The site on this target, a DUF3806 domain-containing protein from Micrococcaceae, is crowded with aspartate and glutamate, with small nonpolar patches among them. A binder has to bury part of that surface while compensating for the water that the carboxylates lose.

Target sequence: MARRDTQVFYPSYQGLVTKLLDRSWTVDDGMDADQLQQLVESSIAAEQLQTRGLDATFQAIAPLALQEFYLALGVSEMMETNHFFFDPDELEVRDDMVMFVEDADESTVWGVPIDQTSLPDPIAFRRTVGADEPDHAGTWETTEMTVSELITDILTWNYSEDDVD

Starting nanobody (VHH), 118 residues: QVQLVETGGGLVQAGGSLRLSCATSGFTFPPRKQGWYRQAPGKERELVASIIRNGLIVYADSVKGRFTISRDNAKNTISLEMNSLKPDDTAVYYCNIRLSISRREQNWGQGTQVTVSS

This is the structural model for those sequences.
Amino acid sequence: MARRDTQVFYPSYQGLVTKLLDRSWTVDDGMDADQLQQLVESSIAAEQLQTRGLDATFQAIAPLALQEFYLALGVSEMMETNHFFFDPDELEVRDDMVMFVEDADESTVWGVPIDQTSLPDPIAFRRTVGADEPDHAGTWETTEMTVSELITDILTWNYSEDDVD
Amino acid sequence: QVQLVETGGGLVQAGGSLRLSCATSGFTFPPRKQGWYRQAPGKERELVASIIRNGLIVYADSVKGRFTISRDNAKNTISLEMNSLKPDDTAVYYCNIRLSISRREQNWGQGTQVTVSS
């Protein structure tokens, strides 16, 4: 059970290590499942949802595609290159979006609607913040990619400008 | 005011060891994330090792097995024990601390030079 026999996205994430870093994936690239659950349930998002009287469990905050990203790659250097994936305890809700990655300038952040986290691989949204509108609720727009597609796209972009490794 | 002071850099022969230390002050412990970064001439600054608040540690692939990051909460100090040093490890090493989720609010030390000669 703690096994990955039914993992949907995990093998694809493991494959990114070989494809982008030209090395084998190892178990040390990912997080332990119990540790991941503890971190998400102690996150900023969990505190925010608890304060609102909403479901703040691991499953209510992180969709499966994001959970499997942390399980496969959450202790790898891929977490912090030209894009900064939030550590699980840093997951945060803003405008009813669970934010999970941002670019290096913090000018764009990506998230998923909190009411869609029960879907395995929901569509990701982005918010680009100009200097003048940091709190504008209407600035979220669809990426037209799912969480797993967005993560793959970001990581592929991050390693395409420099030599592998 | 947050202050970070790196010490322990220097010149060392390949295969040797150094221990870097970062004394921190001016913030309420614990920070969200702390770590060591390095920048070699002509390259972008890169992660070497980091510790998040709960103790989870991430290492760059290039240093795994050779470098060890540690934290002393009583002294507000983070350290980087560097063993089996290679000329490719030559860089300015920076201590970094982040108090919030925002990367723009990171705090950097002045850096300490590590030079590994063959």
């Amino acid at each position: 059970m703690a096994r990955r026999d039914t993992q949907v996205f995990y093998p694809s994430y493991q494959g990114l290590v070989t494809k982008l870093l030209d090395r084998s994936w190892t178990v040390d690239d990912g997080m332990d499942a119990d540790q991941l659950q503890q971190l998400v349930e102690s996150s900023i998002a969990a505190e925010q949802l608890q304060t609102r009287g909403l479901d703040a469990t691991f499953q209510a905050i992180a969709p499966l595609a994001l959970q499997e990203f942390y399980l496969a790659l959450g202790v790898s250097e891929m977490m912090e290159t030209n894009h900064f994936f939030f550590d699980p305890d840093e997951l945060e809700v803003r405008d009813d979006m669970v934010m999970f990655v941002e670019d290096a300038d913090e000018s764009t952040v990506w998230g998923v609607p909190i009411d869609q986290t029960s879907l395995p691989d929901p569509i990701a949204f982005r918010r680009t913040v100009g200097a003048d509108e940091p709190d504008h609720a209407g600035t979220w727009e669809t990426t037209e990619m799912t969480v797993s597609e967005l993560i793959t796209d970001i990581l592929t972009w991050n390693y395409s400008e420099d030599d592998v490794d | 005011q947050v202050q970070l002071v790196e010490t322990g850099g220097g010149l060392v022969q390949a295969g040797g060891s150094l221990r870097l230390s970062c004394a921190t002050s001016g913030f309420t412990f614990p920070p969200r994330k702390q770590g060591w970064y390095r920048q070699a001439p002509g390259k972008e600054r890169e992660l070497v090792a980091s510790i998040i608040r709960n103790g989870l540690i991430v290492y760059a692939d290039s240093v795994k097995g050779r470098f060890t990051i540690s934290r002393d909460n009583a002294k507000n100090t983070i350290s980087l024990e560097m063993n089996s040093l290679k000329p490719d490890d030559t860089a300015v090493y920076y201590c970094n601390i982040r108090l919030s989720i925002s990367r723009r609010e990171q705090n950097w030390g002045q850096g300490t030079q590590v030079t590994v000669s063959s």

Numbering runs sequentially along each chain, without an antibody scheme. All structures and binding effects come from a prediction model and are presumably reasonable estimates, but none is measured. Each variant mutates the parent, the best design so far, and is compared with it.

## Variant 1: R104D

R104D, in CDR3, lowers predicted affinity. The binder's R104 hydrogen-bonds to the backbone of target D105, lies against target E106 and bonds to it through its own backbone. The variant has no reliable pose, but repulsion between the new aspartate and these acids is a likely cause. The parent is retained.

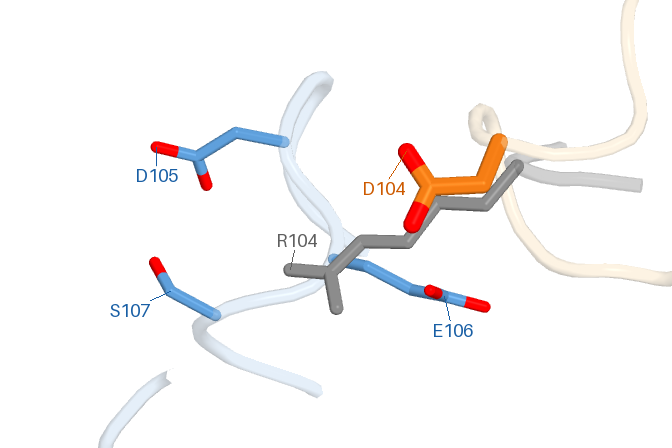
R104D beside target D105, E106 and S107, with the old side chain gray, the new one orange and target residues blue. Dashes in these pictures mark polar contacts in a single prediction; a bond that most other predictions lack is treated as absent in the text.

## Variant 2: K33N and S102N

Together, K33N in CDR1 and S102N in CDR3 are predicted to destabilize the complex. The binder's K33 forms salt bridges with target E80 and D87, and its S102 hydrogen-bonds to target E106. Neutral asparagine cannot replace the lysine's charge, although the uncertain pose and paired mutations leave the cause open. Neither is kept.

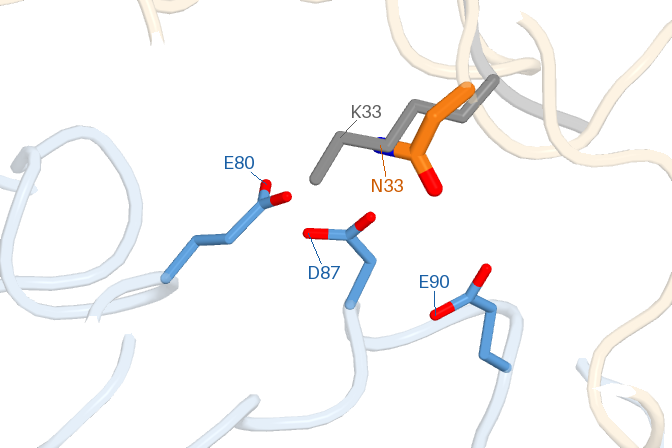
K33N overlaid on the parent's pose, near target E80, D87 and E90.

## Variant 3: L56F

Predicted binding is weaker with L56F, in CDR2. The binder's L56 only grazes target M31, Q35 and V75. A rigid aromatic ring may fit this spot poorly, but the variant cannot be placed with confidence. Leucine stays.

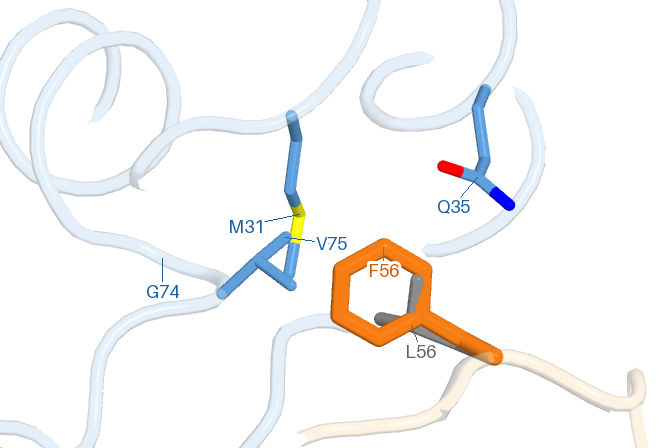
L56F overlaid on the parent's pose, near target M31, Q35, G74 and V75.

## Variant 4: L56T and V58M

Combining L56T and V58M in CDR2 decreases predicted affinity. Threonine is shorter and more polar than the leucine beside target M31 and Q35, while methionine lengthens a side chain that already rests on target V75. Either could disturb the fit, and no dependable pose emerges. Both are discarded.

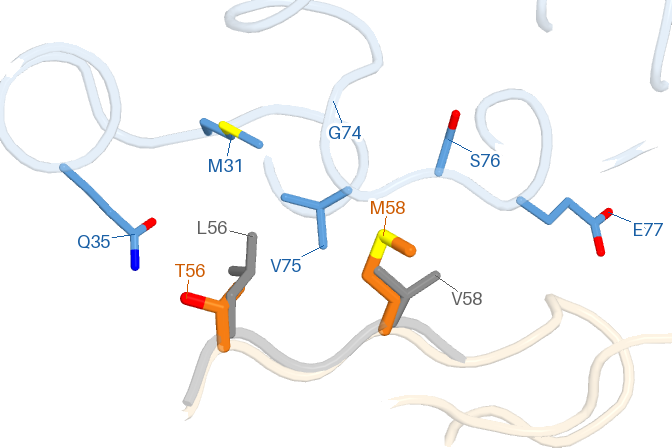
L56T and V58M overlaid on the parent's pose, near target M31, Q35, V75 and S76.

## Variant 5: N54R

N54R, also in CDR2, gives lower predicted affinity. The binder's N54 sits against L39 on a target helix. Although the site is acidic overall, this neighbor is hydrophobic and may accommodate a long, charged side chain badly. The variant's pose is unresolved, and asparagine remains.

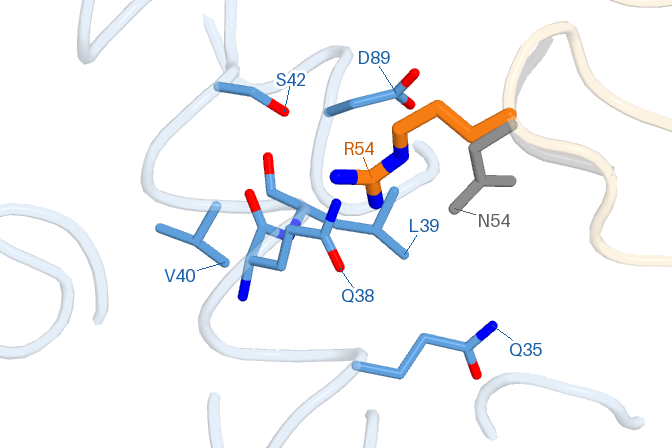
N54R overlaid on the parent's pose, near target Q35, L39, S42 and D89.

## Variant 6: K33L

K33L is predicted to destabilize the complex and is not carried forward. Leucine cannot form the lysine's salt bridges with target E80 and D87, and no reliable pose is found. This single mutation agrees with variant 2 in suggesting that these carboxylates need a positive partner.

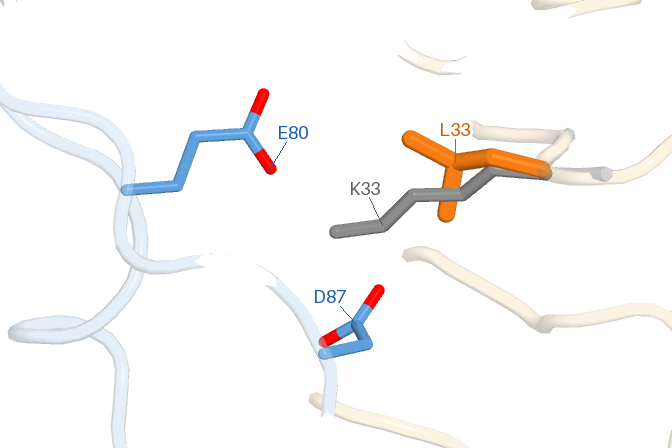
K33L overlaid on the parent's pose, near target E80 and D87.

## Variant 7: S102G and E105G

With S102G and E105G in CDR3, predicted affinity increases. The serine's hydrogen bond to target E106 gives way to a backbone bond from binder G102 to target E102. The binder's E105 has no stable contact, and its replacement just brushes target E106.

Meanwhile, binder R103 loses its contact with target F84 and its salt bridge to target E102, and binder R104 loses its backbone bond to target E106. Reduced negative charge or greater loop freedom may outweigh these losses, but neither mutation can be credited alone. This variant becomes the parent.

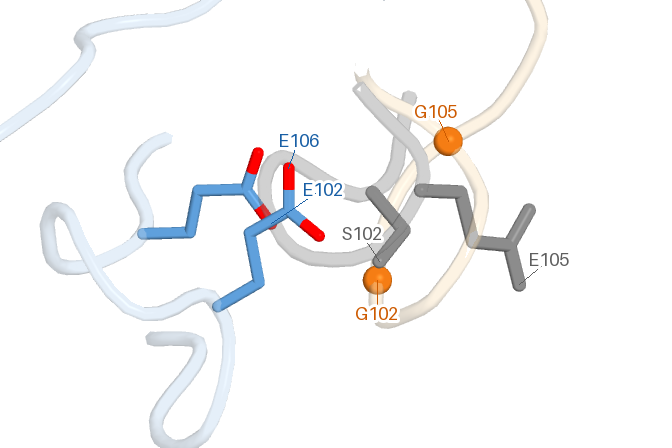
S102G and E105G near target E102 and E106, with the previous binder overlaid on the new pose.

## Variant 8: R32K and G102S

Predicted binding is much weaker with R32K in CDR1 and G102S in CDR3. In the parent, binder R32 lies against target I44 and E90 and forms a salt bridge with E92, while binder G102 bonds to target E102. Lysine keeps the charge but lacks arginine's broad, flat end, and serine restricts the backbone again. The pose is uncertain and the effects cannot be separated, so the parent stands.

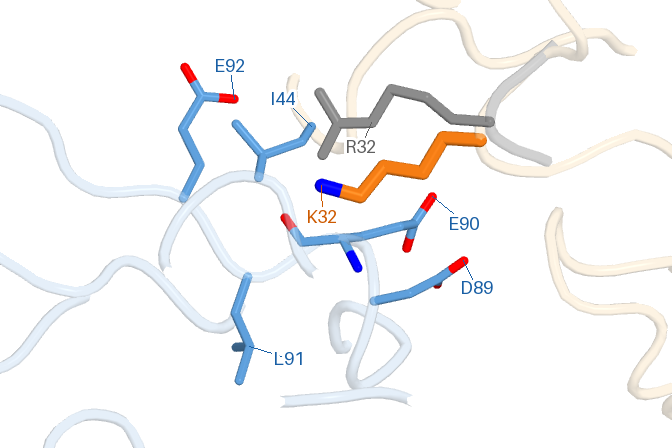
R32K overlaid on the parent's pose, near target I44, D89, E90 and E92.

## Variant 9: L56V

L56V sharply decreases predicted affinity. In the current parent, binder L56 is seated against target M31 and Q35. Valine is also hydrophobic but probably too short to maintain that packing, though no trustworthy pose confirms this. Leucine is retained.

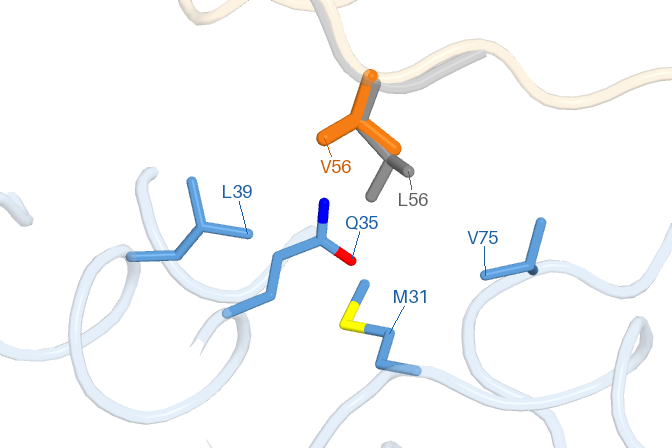
L56V overlaid on the parent's pose, near target M31, Q35, L39 and V75.

## Variant 10: R53S

For R53S, in CDR2, predicted affinity is much higher. The arginine makes only glancing contact with target S42 and D89, whereas serine hydrogen-bonds to D89. Elsewhere, binder R32 gains a salt bridge to D89, and binder V58 and R98 settle against target S76 and E90, respectively. Removing a bulky, poorly engaged side chain appears to let the surfaces fit more closely. This variant is the new parent.

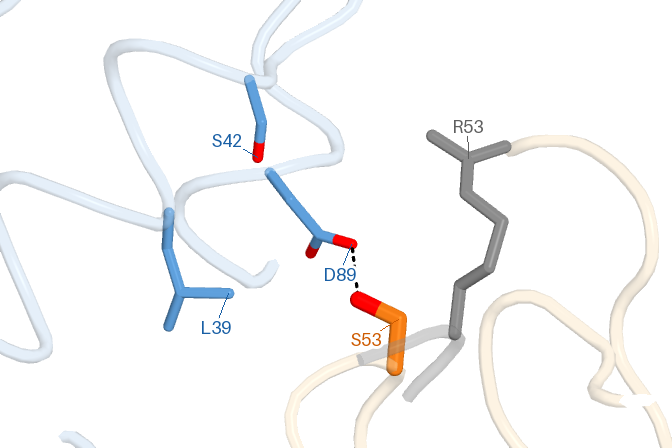
R53S beside target L39, S42 and D89.

## Variant 11: L56A

L56A is predicted to destabilize the complex greatly and is dropped. Alanine removes most of the side chain that meets target M31 and Q35, and the binder is no longer placed reliably. Larger and smaller replacements have both lowered predicted affinity, suggesting that leucine's shape matters as well as its hydrophobicity.

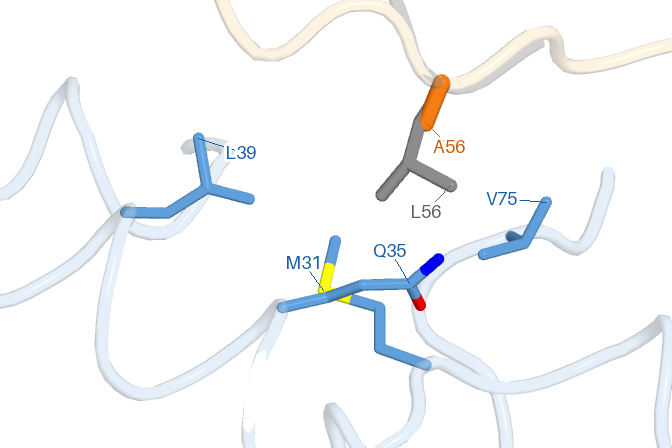
L56A overlaid on the parent's pose, near target M31, Q35, L39 and V75.

## Variant 12: R98S

R98S, in CDR3, makes predicted binding far weaker. The binder's R98 forms salt bridges with target E80 and E90 and lies along E90. The variant's pose is doubtful, but serine lacks both the charge and the reach to span these acids, which plausibly explains the loss. Arginine stays.

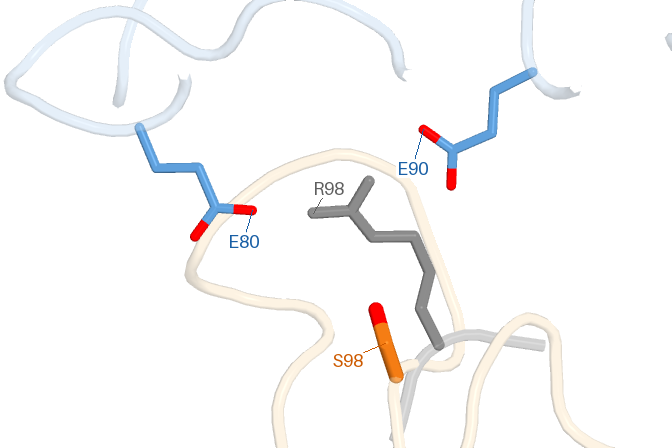
R98S beside target E80 and E90.

## Variant 13: K33R and S53R

Predicted affinity decreases steeply when K33R is paired with S53R. Binder R33 preserves the salt bridges to target E80 and D87 but leans on E80 instead of D87. Binder R53 barely reaches target D89, losing the serine's hydrogen bond.

The pose shifts. Binder R32, R98 and Q106 gain contacts with target E90, E102 and F84, respectively, while binder L56, V58 and R98 lose packing against target Q35, S76 and E90. Reversing the mutation from variant 10 could explain much of the decrease, so the effect of K33R alone is unknown. Neither mutation is kept.

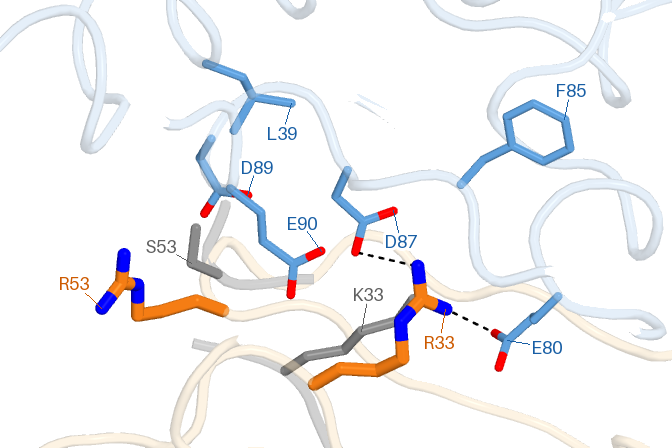
K33R and S53R near target E80, D87, D89 and E90.

## Variant 14: R104T

R104T leaves predicted affinity essentially unchanged. The arginine's salt bridge and backbone bond to target E106 are replaced by a faint contact, and binder R98 no longer rests on target E90. Positive charge at position 104 therefore seems dispensable, and variant 1 more likely reflects the acid introduced. The parent is retained.

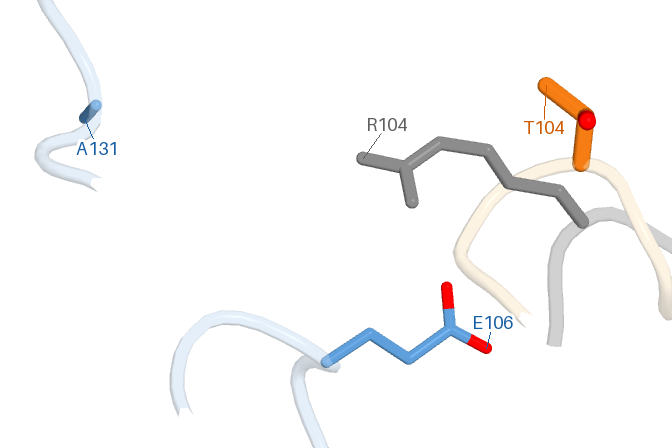
R104T near target E106 and A131.

## Variant 15: I101G

I101G, in CDR3, is predicted to stabilize the complex. Isoleucine presses against target I44, E90 and E92, while glycine only skims I44 and E90, so the contacts do not explain the gain. Glycine may relieve loop strain or avoid covering carboxylates with a nonpolar group. This variant becomes the parent.

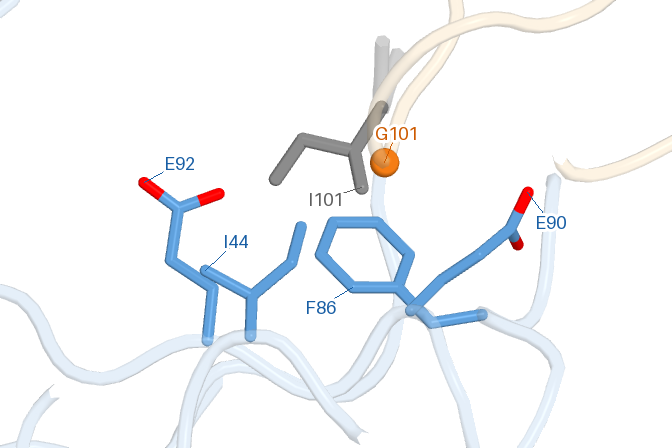
I101G near target I44, F86, E90 and E92.

## Variant 16: R32Y and G105K

With R32Y and G105K, predicted binding is about the same. Binder R32 contacts target I44 and engages D89 through a salt bridge and a hydrogen bond to its backbone. Tyrosine instead lies against I44, D89 and E90, and binder K105 only brushes target E106.

Binder K33 and L47 gain packing against target E80, while binder R103 loses contacts with target F84, E102 and A104. These changes may offset one another, and neither mutation is adopted.

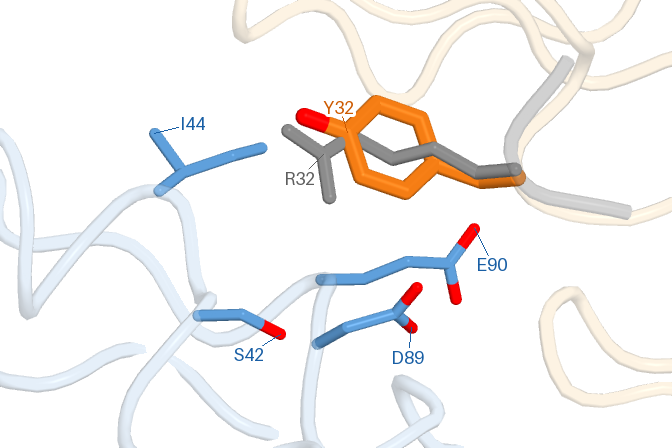
R32Y near target S42, I44, D89 and E90.

## Final design

The best design is variant 15, which carries R53S, I101G, S102G and E105G. Its predicted affinity is much higher than that of the starting nanobody, and its interface is modelled with confidence.

Final sequence: QVQLVETGGGLVQAGGSLRLSCATSGFTFPPRKQGWYRQAPGKERELVASIISNGLIVYADSVKGRFTISRDNAKNTISLEMNSLKPDDTAVYYCNIRLSGGRRGQNWGQGTQVTVSS

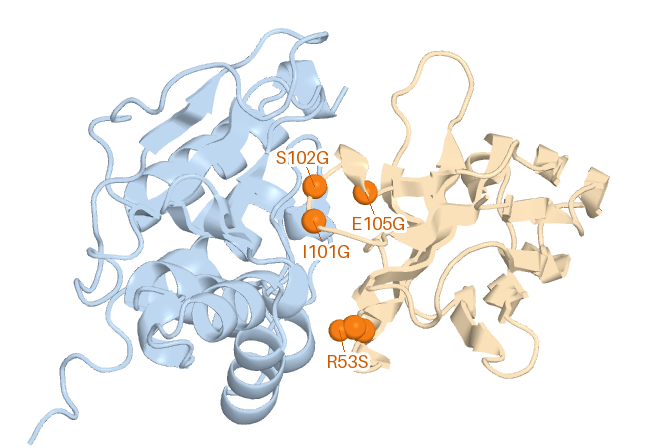
The final complex, with the target pale blue, the binder pale orange and side chains that differ from the start as orange spheres.

## What the target favors

The predictions favor long, positive side chains that directly engage the central acids. Binder K33 pairs with target E80 and D87, and binder R98 with E80, D87 and E90. Binder R32 pairs with target D89, although tyrosine appears tolerable there alongside G105K. Framework residues add contacts that no variant tests: binder Y37 with target E80, D61 with R23, and K64 with D29.

In CDR2, the predictions favor a small hydrogen-bonding residue at 53 facing target D89, and leucine at 56 against target M31 and Q35. Binder N54 and V58 complete this surface against target L39 and V75. In CDR3, they favor glycine at 101 and the glycine pair at 102 and 105, with arginine or threonine at 104.

The changes to avoid, on these predictions, are removing the charge at binder 33 or 98, resizing L56, placing an acid at 104, and putting arginine at 53 or 54. Even on this acidic surface, positive charge appears to help only where it fits and reaches a carboxylate.